# Designing a minibinder against a cupin

The target is a cupin from Gammaproteobacteria.

Target sequence: MKEADWLLFQLDDLVSSVDRNGVAFKEFLRTPSLSCSVYHLPAGSKDMASAHEEDELYLVLEGRAQLRVGDSVRLVEKGTLMYVHAACSHAFFDIEEDLTVLAFFGAPVRAHLQRG

Starting binder: MTKEERIFLKLMEIVLEEYKEEIANAKEEDEDALFNKMLNKLVKYLNENDLGISEEKALIFYRAFMELVQ

Computed backbone of the complex, before any changes:
């Protein structure tokens, strides 16, 4: 089976593709070196601290929340783009408005580590 | 592996087993709706154990689900 050399996505389509009545998640692109997903958390949701073997970028498409990253706390809202180095702990909290983010994971920083 | 990760994996397996017939019978067009239903069941179980979900855990669960659907 032949895989496409390129793909095109529209942000509005990605946002509209998730069921917004609860927590939602969809991986919309997966390659050996890249994972791209849309992730949705309703206001008041509990987010678990995350630390993973990949570098991550995320982009806030909708919402308003606090983000704990390492020892820092930052407000995130539509338009926030953030890089998180592998193994750096982070968690959303005080989710005031329903949060929709794109999450991009790179290849594992330590190539010998297996993904869970 | 942390205590929280062990609880997550156990609860994920419980939900996959609970929905095994729906997974086996799922049509491609219904996969997204089924996954969202299962994800929210997993979140409910996590919350009952004083845990939340994360984008990483959602990805792990999504990939496990996708391995099982036809």
């Amino acid at each position: 089976m032949k895989e496409a050399d390129w793909l095109l996505f529209q942000l509005d389509d990605l946002v509209s593709s998730v069921d917004r009545n609860g927590v939602a998640f969809k991986e919309f692109l997966r390659t050996p070196s890249l994972s791209c997903s849309v992730y949705h958390l309703p206001a008041g949701s509990k987010d678990m601290a995350s630390a993973h073997e990949e570098d991550e970028l995320y982009l806030v498409l909708e919402g308003r929340a606090q983000l704990r990253v390492g020892d820092s706390v930052r407000l995130v809202e539509k338009g926030t783009l953030m890089y998180v180095h592998a193994a750096c702990s982070h968690a959303f909290f005080d989710i005031e408005e329903d949060l929709t983010v794109l999450a991009f994971f790179g290849a594992p920083v330590r190539a010998h580590l297996q993904r869970g | 592996m942390t205590k929280e990760e062990r609880i997550f994996l156990k609860l994920m397996e419980i939900v996959l087993e609970e929905y095994k017939e729906e997974i086996a019978n799922a049509k491609e067009e219904d996969e997204d709706a089924l996954f969202n239903k299962m994800l929210n069941k997993l979140v409910k179980y996590l919350n009952e154990n004083d845990l939340g979900i994360s984008e990483e855990k959602a990805l792990i669960f999504y990939r496990a689900f996708m391995e099982l659907v036809q």

All structures and binding effects here, however plausible, are computed predictions rather than measurements.

## Round 1: F35H+E56N+I60N

Binder Phe35 rests on target Phe25 and Glu56 on target His52, while Ile60 has no regular partner. Does this trio tighten or loosen the modelled complex?

Prediction: It loosens it greatly. No reliable pose emerges, so contacts cannot say which swap is responsible.

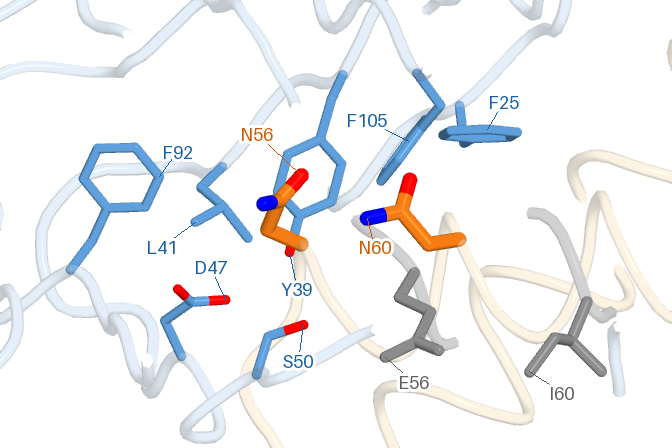
E56N and I60N overlaid on the parent's pose near target Phe25, Tyr39 and Ser50, with old side chains gray, new ones orange and target residues blue. In every panel, a dashed line is a polar contact in that particular model; the text follows the consensus of the predictions, so the two can differ.

## Round 2: N40M

Asn40, in the binder's second helix, touches target Gly22 and hydrogen-bonds to the Val23 backbone. What affinity change is expected?

Prediction: A decrease. Methionine touches both residues but cannot replace the amide's hydrogen bond, a likely cost. Binder Arg63 also loses its salt bridge to target Glu27.

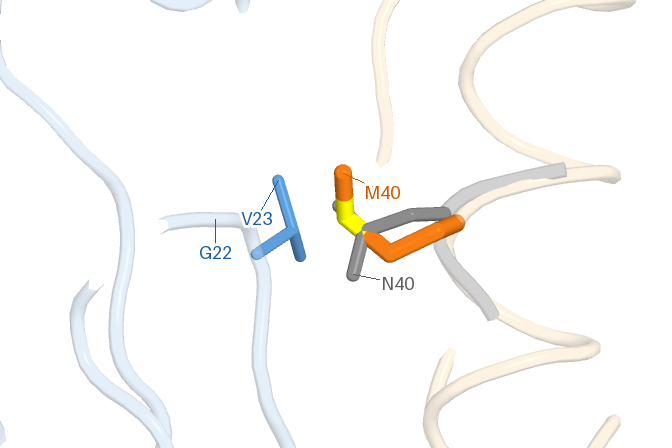
N40M beside target Gly22 and Val23.

## Round 3: G52A

Gly52, in the binder's loop, only grazes target Lys46 and Met48. Would alanine be a step backward?

Prediction: No, a step forward, and G52A enters the parent sequence. Ala52 lies against target Lys46, Asp47 and Met48, and binder Leu51 now reaches Met48 too. The added methyl probably fills a gap and steadies the loop.

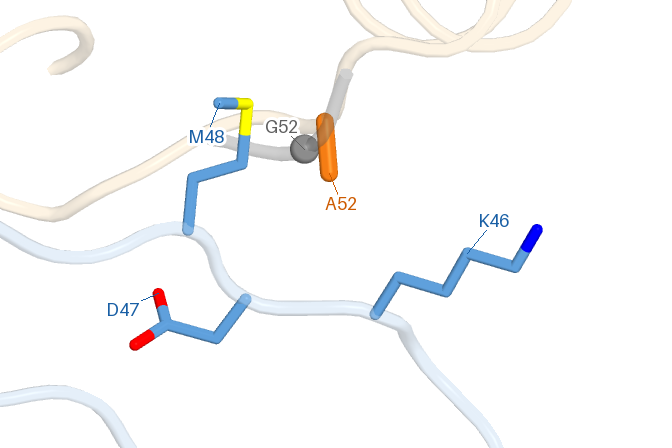
G52A with target Lys46, Asp47 and Met48.

## Round 4: D32V+N40Y+S54I

Binder Asp32 forms a salt bridge with target Lys26, Asn40 bonds to the target's Val23 backbone, and Ser54 touches target Met48. Is the computed complex tighter or looser?

Prediction: Far looser, with no dependable pose. Removing two polar anchors together may be the cause.

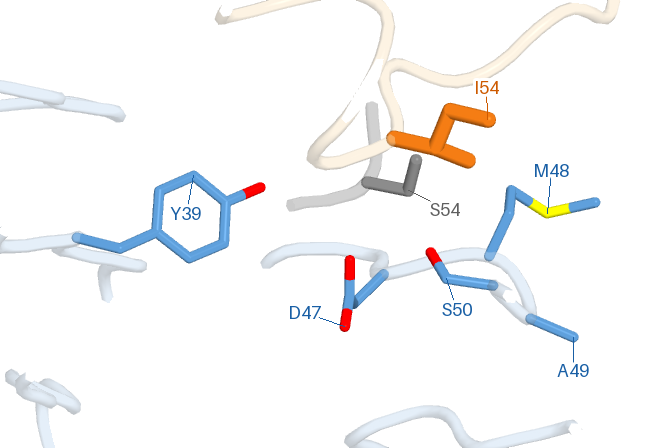
S54I near target Met48, Ala49 and Ser50.

## Round 5: D32E+E56T+R63V

Binder Asp32 and Arg63 pair with target Lys26 and Glu27 respectively, while Glu56 skims the target's Ser50 loop. How is affinity expected to move?

Prediction: Sharply down. Glu32 keeps its salt bridge and Thr56 bonds to target Ser50, but Val63 merely brushes target Arg30. The lost charge pair with Glu27 is the main suspect.

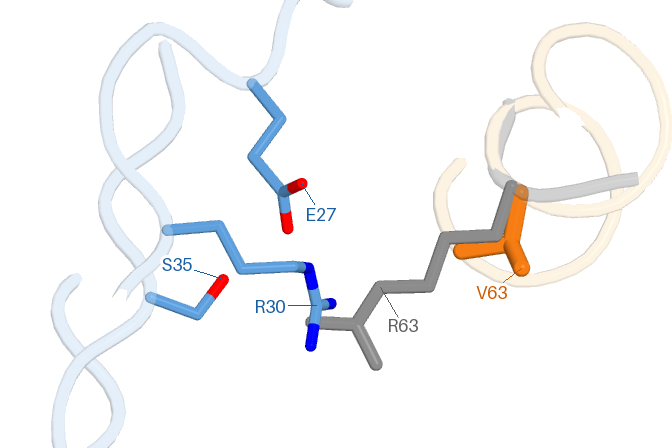
R63V with target Glu27, Arg30 and Ser35.

## Round 6: F35Y+E56S+L59W

Binder Phe35 and Leu59 share target Phe25, with Leu59 also meeting target Glu27 and Phe105. Binder Glu56 makes only glancing contact. Would these swaps set the binder back?

Prediction: Yes, modelled binding worsens greatly. Tyr35 stays on Phe25 and Ser56 bonds to target Ser50. Trp59 bonds to Glu27 but leaves Phe105, suggesting that its bulky ring fits poorly.

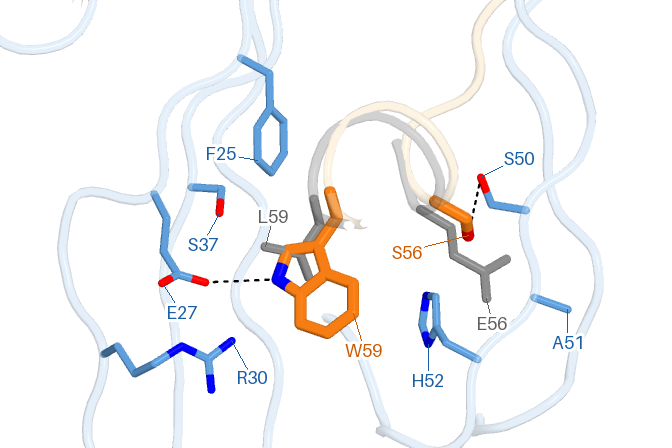
L59W and E56S near target Phe25, Glu27 and Ser50.

## Round 7: E4R+A58I+L59A

Binder Glu4 lies outside the interface, whereas Ala58 and Leu59, in the third helix, cover target Phe25. Do the swaps tighten or loosen the modelled complex?

Prediction: They loosen it considerably. Ile58 adds target Tyr39, but Ala59 loses leucine's contacts and binder Ile53 loses its backbone bond to target Met48. Extra bulk next door apparently cannot replace leucine's reach.

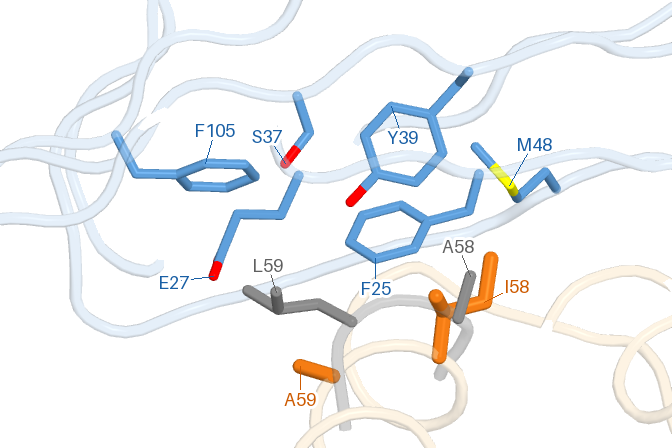
A58I and L59A with target Phe25, Tyr39 and Phe105.

## Round 8: L51F

Leu51, in the binder's loop, leans on target Met48. What is the expected affinity change with phenylalanine?

Prediction: A decrease. Phe51 finds no lasting contact, perhaps because the rigid ring cannot settle where branched leucine does.

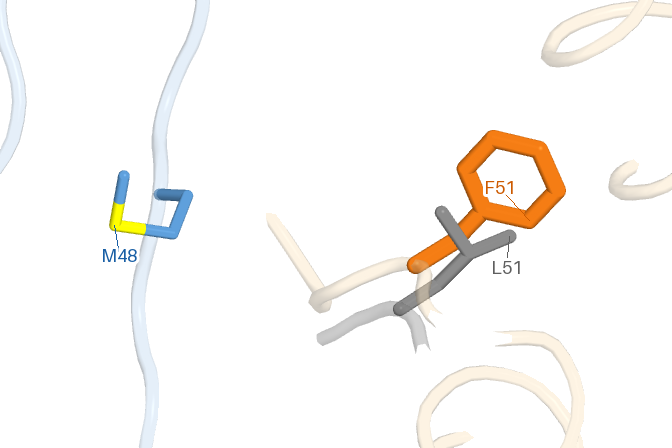
L51F beside target Met48.

## Round 9: L39F+N40I+I53R

Binder Leu39, Asn40 and Ile53 surround target Val23, and the latter two hydrogen-bond to the target's backbone. Would replacing them be a step backward?

Prediction: Yes, a large one, leaving no trustworthy pose. Losing the amide and placing a charge beside valine could both contribute.

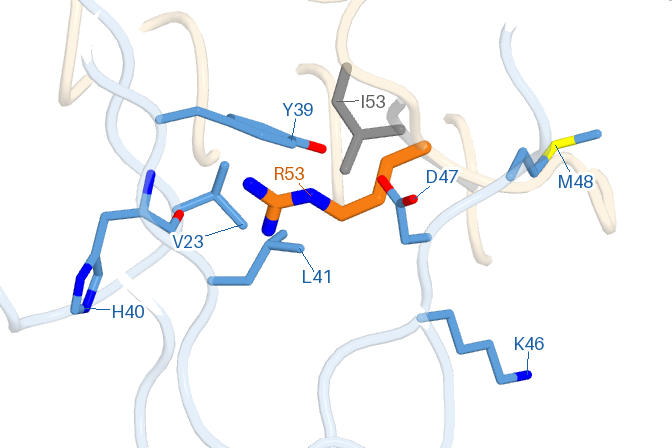
I53R overlaid on the parent's pose near target Val23, Lys46 and Met48.

## Round 10: D32N+A52R+E56L

Binder Asp32 pairs with target Lys26, Ala52 sits against the target's Lys46 loop, and Glu56 grazes target His52. Does the computed complex tighten or loosen?

Prediction: It loosens. Asn32 gives up the salt bridge, Arg52 brings positive charge near Lys46, and Leu56 adds little. Poorer charge matching is a plausible reason, alongside the loss of binder Ile53's backbone bond.

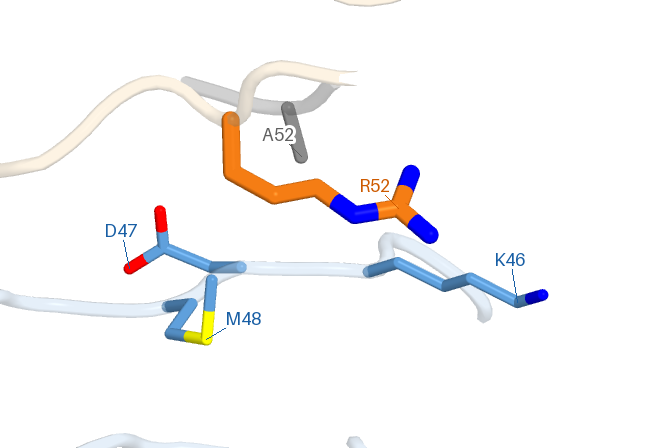
A52R with target Lys46, Asp47 and Met48.

## Round 11: Y62W

Binder Tyr62 lies across the target strand bearing Phe25, Lys26 and Glu27. What should tryptophan do to predicted affinity?

Prediction: Lower it steeply. Trp62 hydrogen-bonds to Glu27 but leaves Lys26, and binder Glu55, Leu59 and Arg63 each lose an interaction. The larger ring may nudge the third helix out of place.

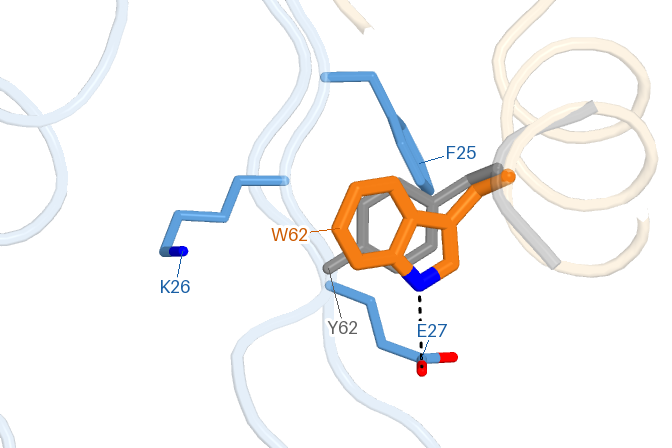
Y62W against target Phe25, Lys26 and Glu27.

## Round 12: N36T+E55V+E56W

Binder Asn36 bonds to the target's Phe25 backbone, and Glu55 sits among target Tyr39, Tyr58 and Phe105. Binder Glu56 hardly engages. Would this combination lose ground?

Prediction: No, it is more like standing still, and the parent sequence stays. Val55 nestles among the aromatics and Trp56 meets target His52, Glu54 and Phe105, but Thr36 lacks the backbone bond. Gains and losses may cancel.

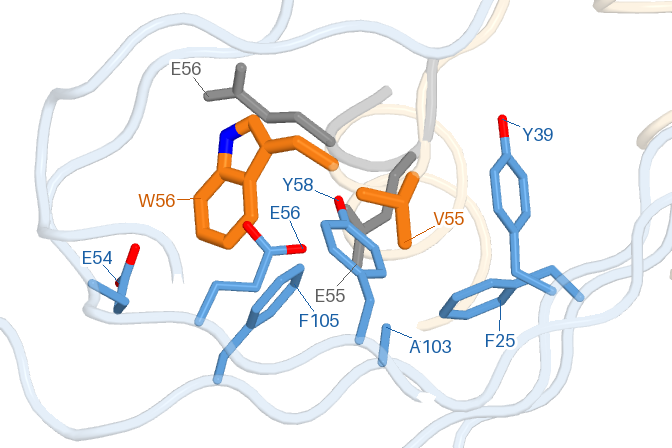
E55V and E56W near target Tyr39, Tyr58 and Phe105.

## Round 13: E4D+S54A+L59I

Binder Glu4 has no partner, Ser54 touches target Met48, and Leu59 spans target Phe25, Glu27 and Phe105. Is the modelled complex tightened or loosened?

Prediction: Loosened. Ala54 retains Met48, but Ile59 no longer reaches Glu27. Leucine's shape may matter as well as its hydrophobicity.

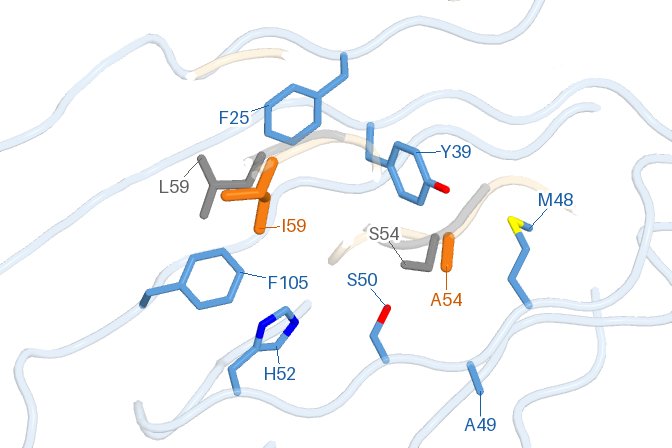
S54A and L59I with target Phe25, Met48 and Phe105.

## Round 14: R63K

Binder Arg63 pairs with target Glu27, hydrogen-bonds to Ser35 and rests against Arg30. What affinity change is expected from lysine?

Prediction: A large decrease. Lys63 keeps only the unfavorable closeness to Arg30. Positive charge alone seems insufficient without arginine's longer reach and broad guanidinium group.

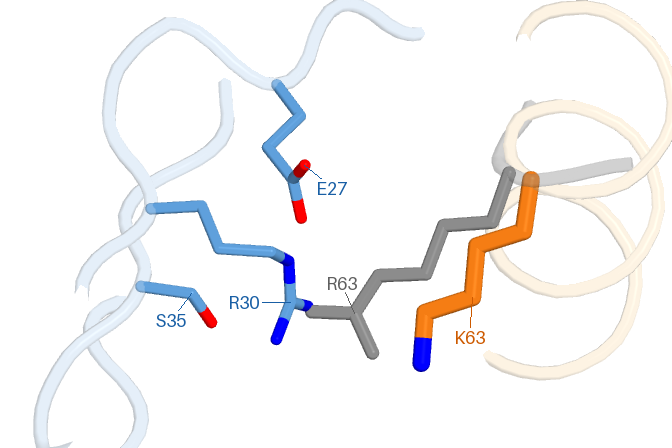
R63K with target Glu27, Arg30 and Ser35.

## Round 15: L39M

Leu39, in the binder's second helix, covers target Val23, Ala24 and Phe25. Would methionine be a step backward?

Prediction: Yes, computed binding worsens. Met39 holds only Val23, and binder Asn36 loses its bond to the target backbone. Branched leucine probably fills this patch better than a slender, flexible chain.

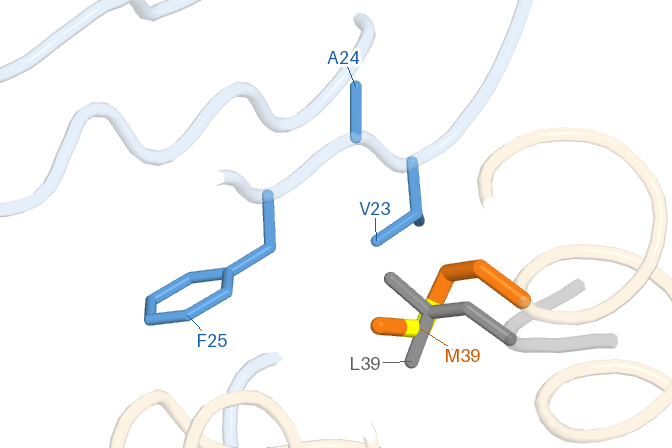
L39M over target Val23, Ala24 and Phe25.

## Round 16: E5D+N47D+E55V

Binder Glu5 and Asn47 lack steady partners. Binder Glu55 hydrogen-bonds to target Tyr58 in the aromatic patch but lies near target Glu56. Does the modelled complex tighten or loosen?

Prediction: It tightens, and all three swaps join the parent sequence. Asp47 forms a salt bridge with target Lys46, Val55 keeps the aromatic contacts without the like-charge pairing, and Asp5 stays uninvolved. Either charge effect could explain the gain.

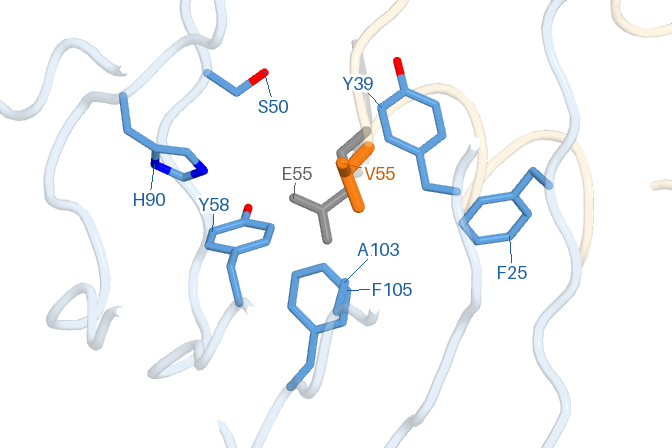
E55V among target Tyr39, Tyr58 and Phe105.

## Round 17: A58R+Y62F+R63V

Binder Ala58 and Tyr62 rest on target Phe25, and Arg63 pairs with target Glu27. Which way is affinity expected to go?

Prediction: Far down, and no convincing pose remains. Crowding at Phe25 and removal of the salt bridge are possible causes.

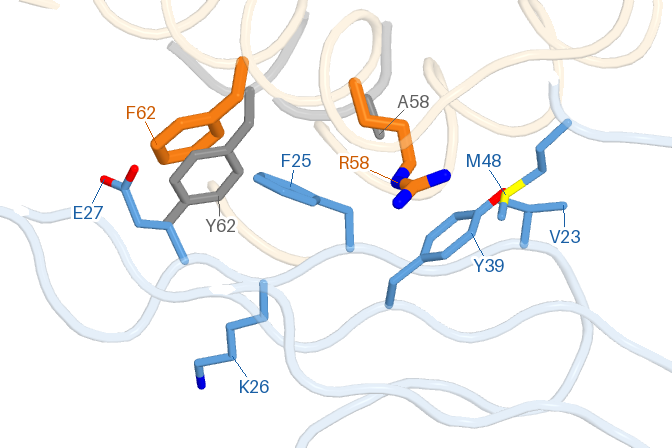
Y62F and A58R near target Phe25, Glu27 and Tyr39.

## Round 18: S54N+E56G+K57Y

Binder Ser54 now bonds to target Ser50, Glu56 touches target His52, and Lys57 has no stable contact. Would these swaps be a setback?

Prediction: No, an advance, and the parent sequence takes all three. Asn54 hydrogen-bonds to the target's Met48 backbone, Tyr57 leans on that methionine, and Gly56 scarcely meets His52. A fuller grip on Met48 probably helps, though no swap is tested alone.

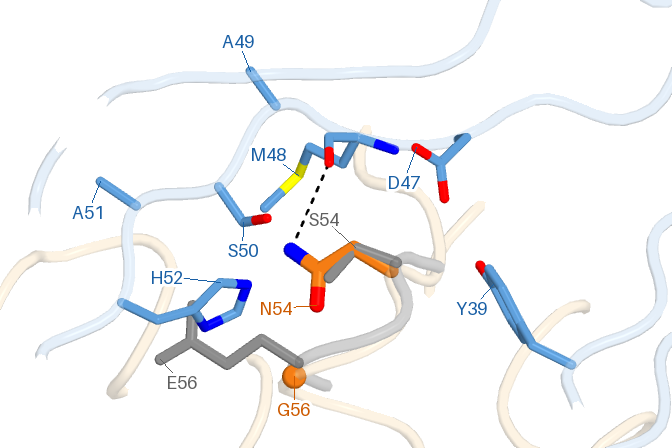
S54N and E56G beside target Met48, Ser50 and His52.

## Round 19: L39F+I53V+L59H

Binder Leu39 touches target Val23 and Ala24, Ile53 pairs backbones with target Met48, and Leu59 contacts target Phe25, Glu27 and Phe105. Is the computed complex tighter or looser?

Prediction: Much looser. Phe39 adds Phe25, Val53 keeps the backbone bond, and His59 bonds to target Glu27 and Ser35, so these contacts do not explain the drop. Polar histidine may be costly beside the phenylalanines.

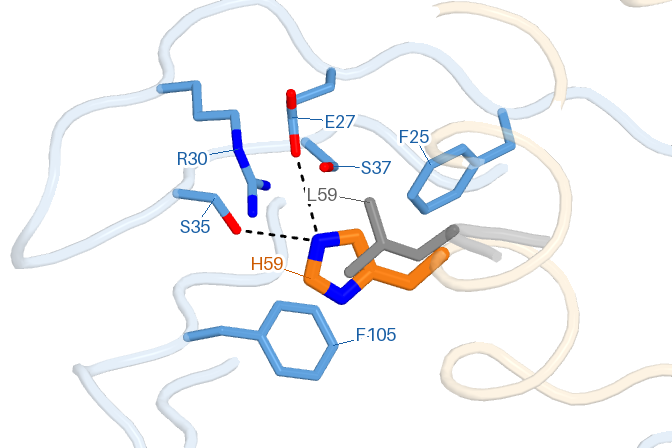
L59H with target Phe25, Glu27, Ser35 and Phe105.

## The resulting design

The best design carries E5D+N47D+G52A+S54N+E55V+E56G+K57Y and is predicted to bind far better than the start.

Final sequence: MTKEDRIFLKLMEIVLEEYKEEIANAKEEDEDALFNKMLNKLVKYLDENDLAINVGYALIFYRAFMELVQ

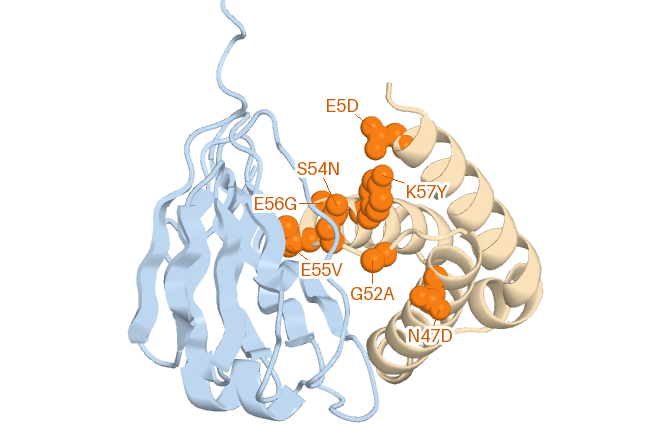
The final complex, with the target pale blue, the binder pale orange and the changed side chains as orange spheres.

## What this target wants

The predictions favor covering target Phe25 with binder Phe35, Ala58, Leu59 and Tyr62, and target Val23 with Leu39 and Val43. Around this core, they favor amides at binder positions 36 and 40 for bonding to the target backbone, acids at 32 and 47 facing target Lys26 and Lys46, and arginine at 63 for target Glu27.

The predicted gains center on target Met48, held by binder Leu51, Ala52, Asn54, Tyr57 and the Ile53 backbone, and on the target's aromatic patch, met by uncharged Val55. Of the retained swaps, only G52A shows its benefit in isolation.

The models disfavor larger rings at binder positions 51 and 62, methionine at 39 or 40, and lysine at 63. Every combination that replaces Leu59 or puts arginine at 52, 53 or 58 also fares worse.